The target is an RrF2 family transcriptional regulator from Raoultibacter, possibly a single domain of it.

Target sequence: MRIKATIDYAIRAVLYLAVKGEQCSSREISEAMHIPRDLLVQIAIRLRQASILAAQSGKYGGYSLMKKPADITLYDVVSAMEDEPALPGQDSFCEVTDKGAAELVVGTYQMLQTGLEKSLASTTIEQIAEKKAIPQPEFATA

Starting nanobody sequence: QVQLQESGGGLVQPGGSLRLSCAASGTTDDYYAMGWYRQAPGKERELVASINYQGIKDYAESVEGRFTISRDNVKNTLYLQMNSLKPEDTAMYYCRDLKTKSWGQGTQVTVSS

Predicted structure:
């Protein structure tokens, strides 16, 4: 299983800003975290829309975090970059003829998706930036 | 729990000015992130201006140079000074606390001759 590249780059950018604790140019972030510069600009637009980044224009401008690292979760960053759930939903199985089997698979994916979201929501950017113990993944029980 | 109350909206002619205020109560921090958003009829709510937790200001391109966001941390009040108002600035303006994700009730700004 592989994390989508734009999600990976978004986490890198947010983490770099958290570690620096100050405004950084797109060039600085791109070079430090090995993010293609044109992708970083697109990622920053989405992170700004999600209130994760603030942007300042001009030749001395750049990006800074909108909120304290303690108030930004991995879930916030991932959901800002992700238009769809990580796992297929019911729409992906609408043509499956065995509706009972499809329902079981969808239910399993919903459980896994919920567990993933809870794990991401329990991990703050501060925890990562300070090298603190990261909470163990928690999947939905039920 | 943060409660937000906007005021200062109204009817103004093109080229005029208004100053919006947002009184915050039940706040958690003196230096936390807040913003102004607006929603015109039939459109999605959009960011107008924000101040991050360090005091760095971010403006939508459409308002940069005309609007000024500021914050009085003693009074827990967020301001938006709106100059050179245009008809396209007509919208319901909302204050938001970005930590709690709380919204105010909104204040109407109408720019019309």

All structures and binding changes here are computed from modelled interfaces, and none is measured.

## Mutant 1: positions 53 and 56

The starting nanobody is our first reference, and residues are numbered sequentially along each chain. Two mutations enter CDR2 together: Y to M at position 53 and I to H at position 56. The binder's Y53 lies against the target's L65, M66, K67 and K68 and shares a backbone hydrogen bond with M66, while I56 only grazes Q23, Q56 and S64.

The pair is predicted to be severely damaging, and the model cannot place the mutant reliably. Losing the well-connected tyrosine is a plausible cause, but the two effects cannot be separated.

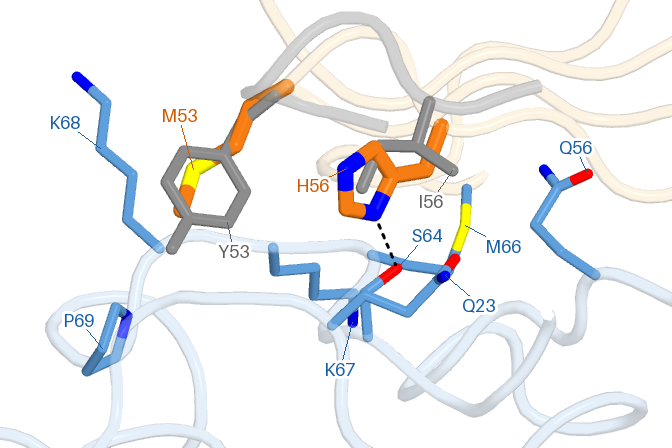
Y to M at position 53 and I to H at position 56 near target Q56, S64 and M66 to K68, with old side chains gray, new ones orange and target residues blue. In every panel, a dashed line is a polar contact in that particular model; a bond that most other predictions lack is treated as absent in the text.

## Mutant 2: position 50

S to E at position 50 changes a small CDR2 residue that rests against the target's M66.

This is predicted to be damaging, although E50 still touches M66 and adds a hydrogen bond to the target's S51. A larger, charged side chain may fit poorly beside the nonpolar methionine, at a cost the new bond does not repay.

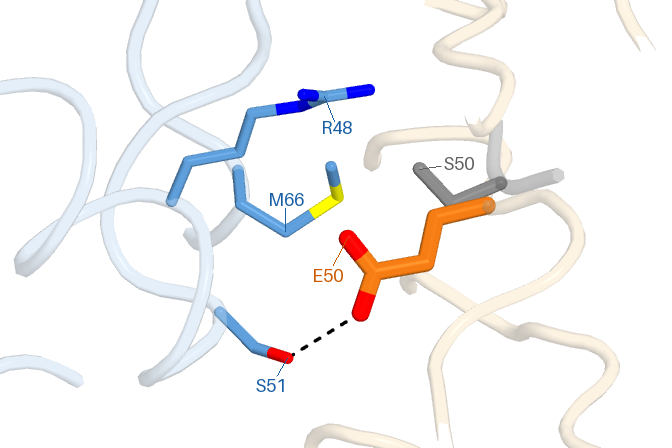
S to E at position 50, with target R48, S51 and M66.

## Mutant 3: position 58

Next comes D to G at position 58, in CDR2. The aspartate forms a salt bridge with R48 on a target helix, sits against A54 and A55 on a strand, and hydrogen bonds to the A55 backbone.

The mutation is predicted to be damaging. G58 merely brushes A55, and the binder's Y59 loses its backbone hydrogen bond to R48, though Y53 gains contact with the target's P69. Removing the carboxylate probably loosens the hold on both helix and strand.

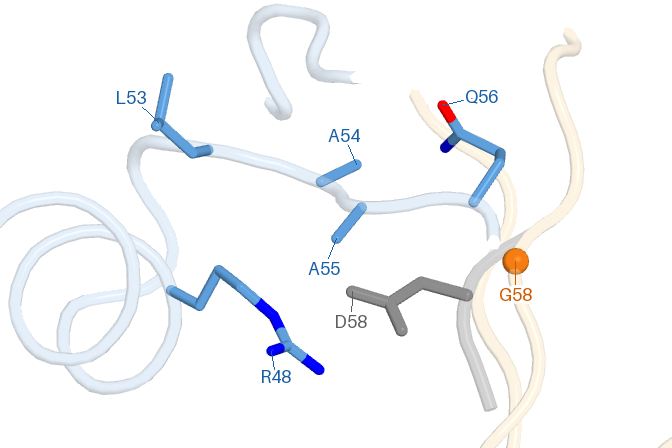
D to G at position 58, with target R48, A54 and A55.

## Mutant 4: position 58

D to L at position 58 puts a hydrocarbon of similar shape in place of the aspartate that binds the target's R48 and A55.

Here the change is predicted to be severely damaging, and no dependable binding arrangement emerges. Leucine can make neither polar interaction, and unlike glycine it may also crowd the groups left without a partner.

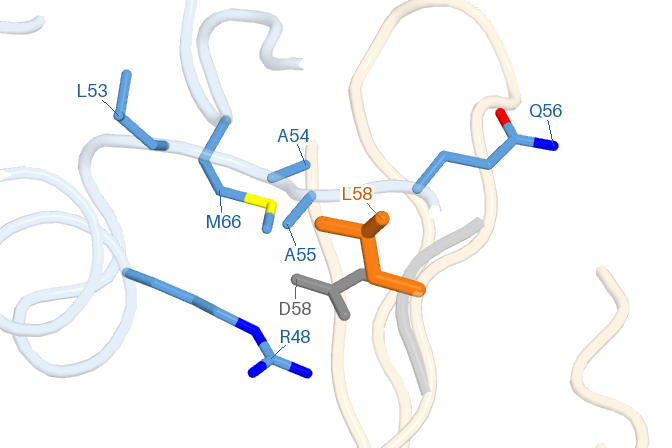
D to L at position 58, overlaid on the reference pose, with target R48, A54, A55 and M66.

## Mutant 5: position 101

In CDR3, K to N at position 101 replaces a lysine that forms a salt bridge with the target's D76.

The mutation is predicted to be advantageous, and this mutant becomes the reference. N101 has no lasting contact with the target, but the binder's R96 gains a hydrogen bond to S51. Perhaps CDR3 settles better without the tether to D76. Exposed salt bridges often contribute little, because water already satisfies both charges.

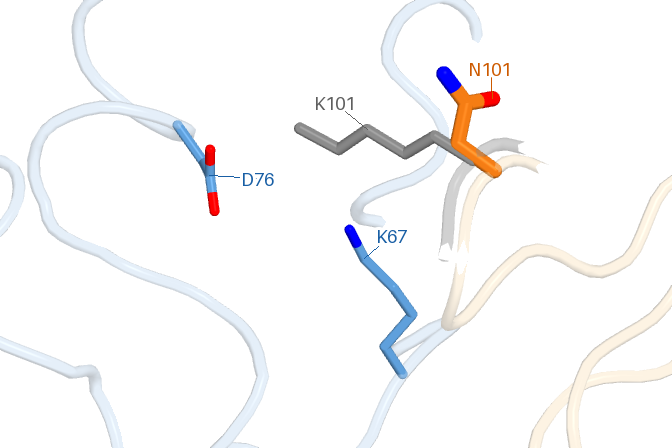
K to N at position 101, with target K67 and D76.

## Mutant 6: position 50

With N101 carried forward, we take S to I at position 50, where the serine touches the target's M66.

Although isoleucine is a natural partner for methionine, it is predicted to be severely damaging, leaving the docking uncertain. Both a charged and a nonpolar enlargement fare worse than serine, which suggests that space here is limited.

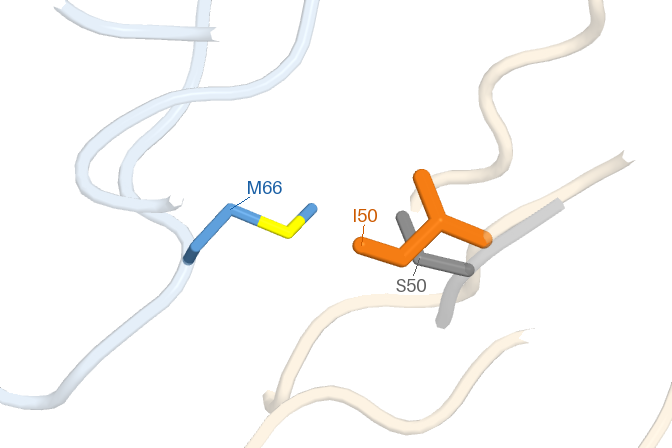
S to I at position 50, with target M66.

## Mutant 7: positions 56 and 98

This mutant combines I to V at position 56 in CDR2 with L to V at position 98 in CDR3. In the reference, I56 contacts the target's Q56 and L98 contacts M66.

Together they are predicted to be advantageous, and both pass into the new reference. V56 still meets Q56, V98 reaches K67 as well as M66, and the binder's framework residue Y37 gains a hydrogen bond to S51. Shorter side chains may allow a closer approach, but neither mutation can be credited alone.

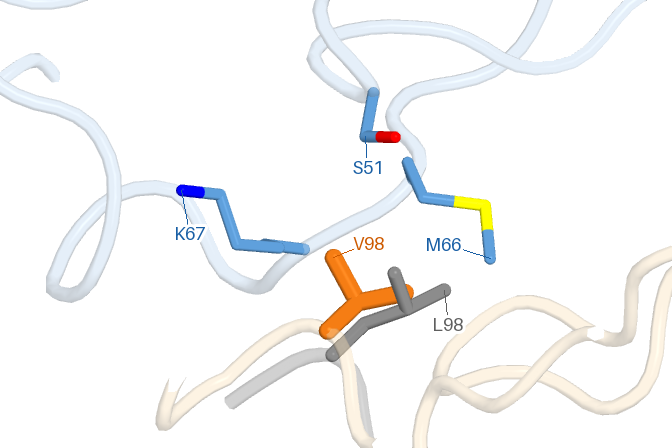
L to V at position 98, with target S51, M66 and K67.

## Mutant 8: position 58

D to P at position 58 replaces the partner of the target's R48, A54 and A55 with a rigid ring.

Proline is predicted to be severely damaging, and the model finds no convincing complex. It has no charge to offer R48, and it may also distort the binder's backbone.

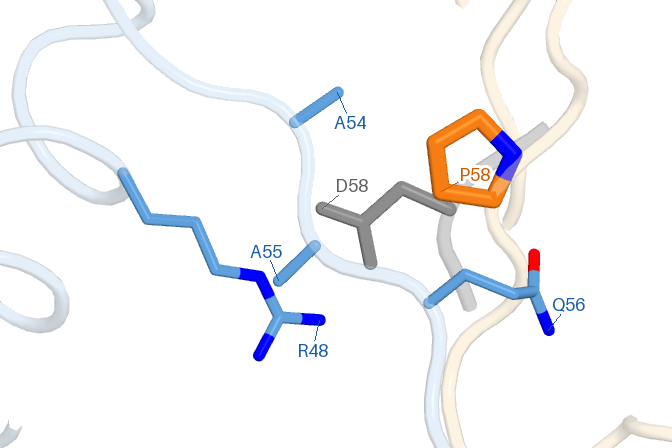
D to P at position 58, with target R48, A54, A55 and Q56.

## Mutant 9: position 54

The binder's Q54, in CDR2, hydrogen bonds to the backbone of G21 in a target loop. The mutation is Q to D at position 54.

It is predicted to be tolerated, with essentially no change, so the reference stays. D54 makes no persistent contact, and the binder's N52 loses its hydrogen bond to S64. Meanwhile the binder's Y37 bonds to the Q49 backbone, L47 meets R48, and V98 meets S51. These gains may offset the losses, and the bond to G21 appears dispensable.

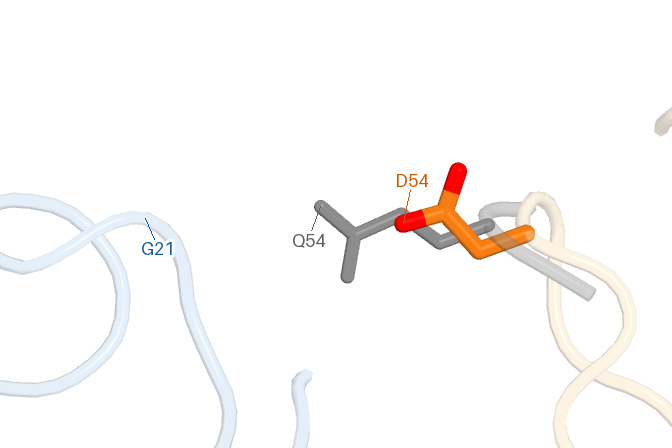
Q to D at position 54, with target G21.

## Mutant 10: position 53

Y to D at position 53 exchanges an aromatic ring for a short acid. The tyrosine lies along the target's L65, K67 and K68, with its backbone bonded to M66.

Despite the nearby lysines, the exchange is predicted to be severely damaging. D53 only skims K68, and the nanobody shifts. Its Y37, R45 and L47 gain hydrogen bonds to the target's Q49, but S50 leaves M66 and N52 loses its bonds to S64 and L65. The ring apparently helps seat CDR2 in a way that an opposite charge cannot.

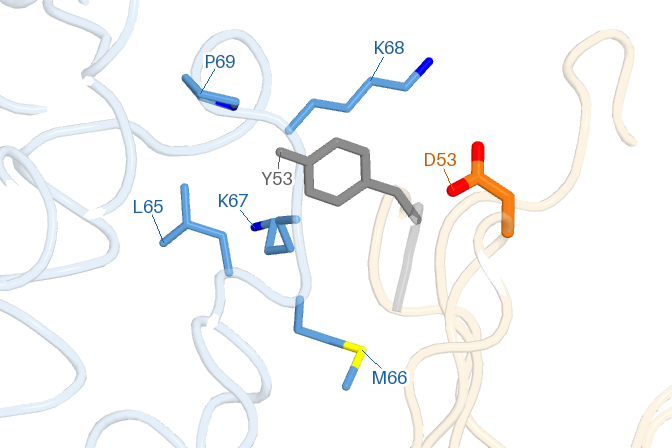
Y to D at position 53, with target L65 to P69.

## Mutant 11: position 53

Y to Q at position 53 offers a longer, neutral side chain where the tyrosine covers the target's L65, K67 and K68.

Glutamine too is predicted to be severely damaging, with no reliable placement of the binder. It can hydrogen bond, but probably cannot replace a flat ring lying along the hydrocarbon stems of the lysines.

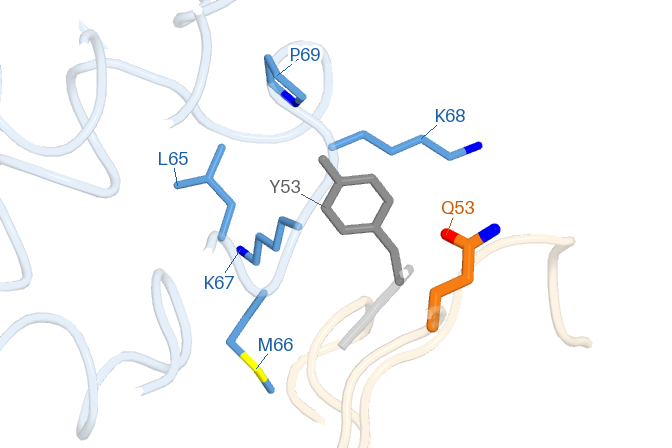
Y to Q at position 53, with target L65 to P69.

## Mutant 12: position 58

D to M at position 58 puts a flexible, nonpolar chain where aspartate pairs with the target's R48 and the A55 backbone.

The result is predicted to be severely damaging, and the complex is left undefined. Flexibility seems no remedy for the missing carboxylate.

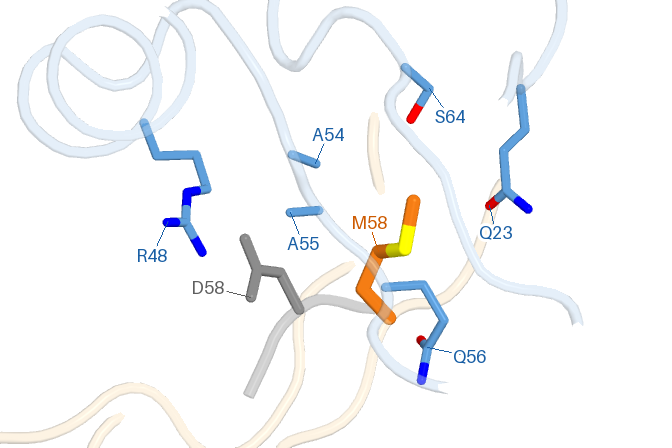
D to M at position 58, with target R48, A54, A55, Q56 and S64.

## Mutant 13: positions 58 and 96

Here D to Y at position 58 accompanies R to S at position 96 in CDR3. D58 engages the target's R48, A54 and A55, while R96 hydrogen bonds to S51.

The combination is predicted to be severely damaging and yields no trustworthy pose. Given the earlier mutants, losing D58 could be enough to explain this, so we learn little about R96.

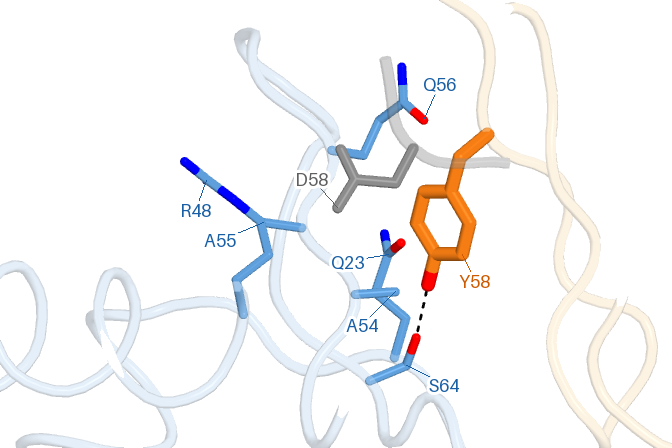
D to Y at position 58, with target R48, A54, A55, Q56 and S64.

## Mutant 14: position 53

Y to S at position 53 keeps a hydroxyl but removes the ring that contacts the target's L65, K67 and K68.

Serine is predicted to be severely damaging, and the model cannot settle on a docking. A hydroxyl so close to the backbone presumably supplies little of tyrosine's reach or surface.

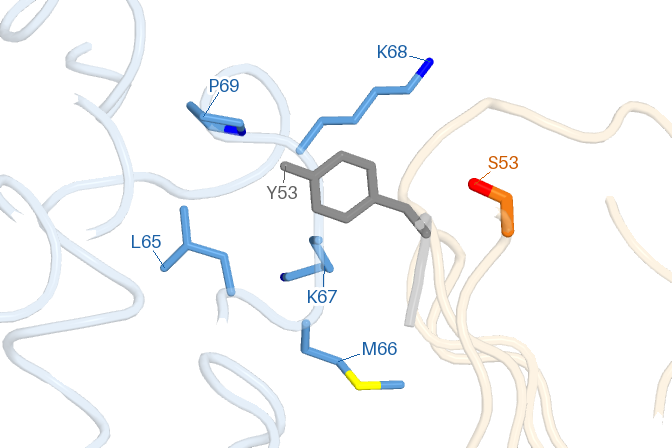
Y to S at position 53, overlaid on the reference pose, with target L65 to P69.

## Mutant 15: position 53

Y to V at position 53 brings a compact nonpolar group to the site where tyrosine meets the target's L65 through K68.

This mutation is also predicted to be severely damaging. V53 keeps the backbone hydrogen bond to M66 and touches M66, K67 and K68, but contact with L65 goes, and the binder's V98 loses M66. The surviving contacts hardly explain so large a drop, which may reflect how much less surface valine covers.

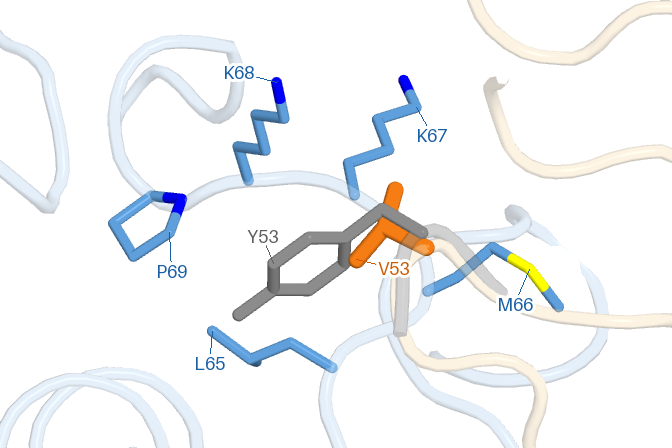
Y to V at position 53, with target L65 to P69.

## Mutant 16: position 58

D to K at position 58 reverses the charge of the residue that bridges to the target's R48 and bonds to A55.

The reversal is predicted to be severely damaging, with no credible bound arrangement. Repulsion from R48 is likely, although the uncharged replacements suggest that losing aspartate is already costly.

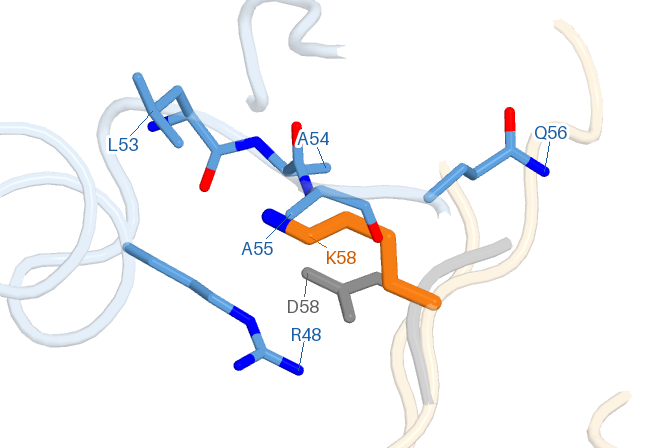
D to K at position 58, overlaid on the reference pose, with target R48, A54 and A55.

## Mutant 17: position 54

Q to R at position 54 lengthens, and adds a positive charge to, the side chain that hydrogen bonds to the target's G21 backbone.

Arginine is predicted to be damaging, even though it preserves that bond. The contacts do not explain the result. Aspartate drops the bond and is tolerated, so size or charge may matter more here.

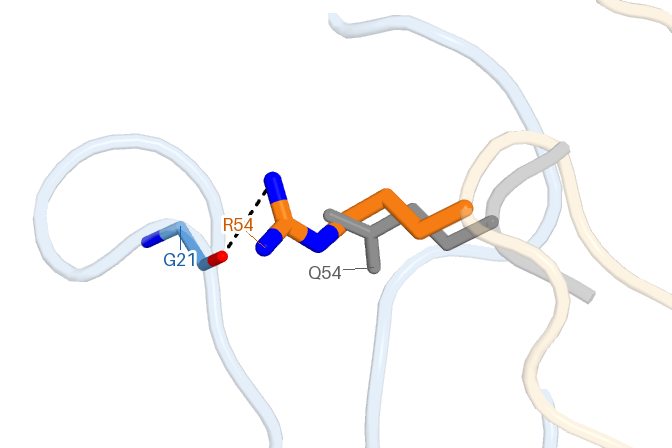
Q to R at position 54, with target G21.

## Mutant 18: position 98

V to A at position 98 trims the CDR3 residue that rests against the target's M66 and K67.

The smaller residue is predicted to be advantageous, and this mutant becomes the reference. A98 still touches M66, and its backbone now hydrogen bonds to K67. The binder's Y31, in CDR1, gains contact with K67 and K68 and bonds to the K68 backbone, while Y37 and R96 lose their hydrogen bonds to S51. Less bulk probably lets CDR3 and CDR1 close in on the target loop.

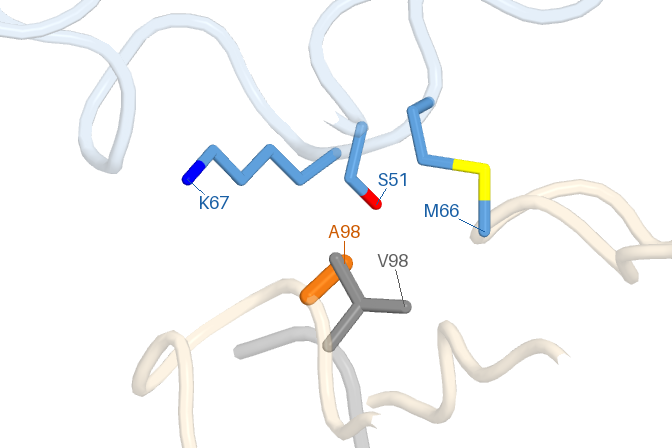
V to A at position 98, with target S51, M66 and K67.

## The resulting design

Mutant 18 is the best design overall. It carries I to V at position 56, L to A at position 98 and K to N at position 101. Its interface is modelled with confidence, and its predicted binding is far better than that of the starting nanobody.

Final sequence: QVQLQESGGGLVQPGGSLRLSCAASGTTDDYYAMGWYRQAPGKERELVASINYQGVKDYAESVEGRFTISRDNVKNTLYLQMNSLKPEDTAMYYCRDAKTNSWGQGTQVTVSS

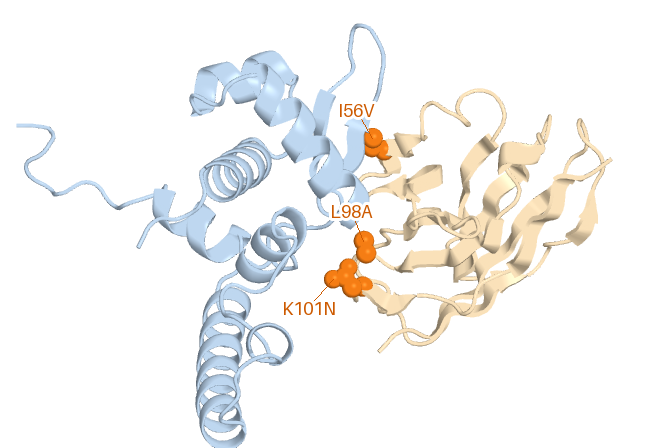
The whole final complex, with the target pale blue, the binder pale orange and the side chains that differ from the start as orange spheres.

## What this target wants from a binder

The predictions favor two anchors in CDR2. Position 53 calls for tyrosine, whose broad ring lies along the target's L65, K67 and K68, although other aromatics are untested. Position 58 calls for aspartate, which links the target's R48 to the A55 backbone. Every replacement tried at either position is predicted to be damaging, usually severely.

Around the target's M66, the predictions favor small side chains: serine at binder position 50 and alanine at 98. The binder's A33 and N52 also surround this methionine, Y31 engages K67, K68 and D71, and Y37, L47 and R96 meet the Q49 backbone or side chain, but these positions are not tested individually. Valine suits position 56, though it is only seen alongside a mutation at 98.

At the edges, the predictions prefer asparagine to lysine at binder position 101, and glutamine or aspartate to arginine at 54. Above all, they advise against replacing either anchor, crowding M66, or assuming that an extra hydrogen bond or salt bridge improves a design.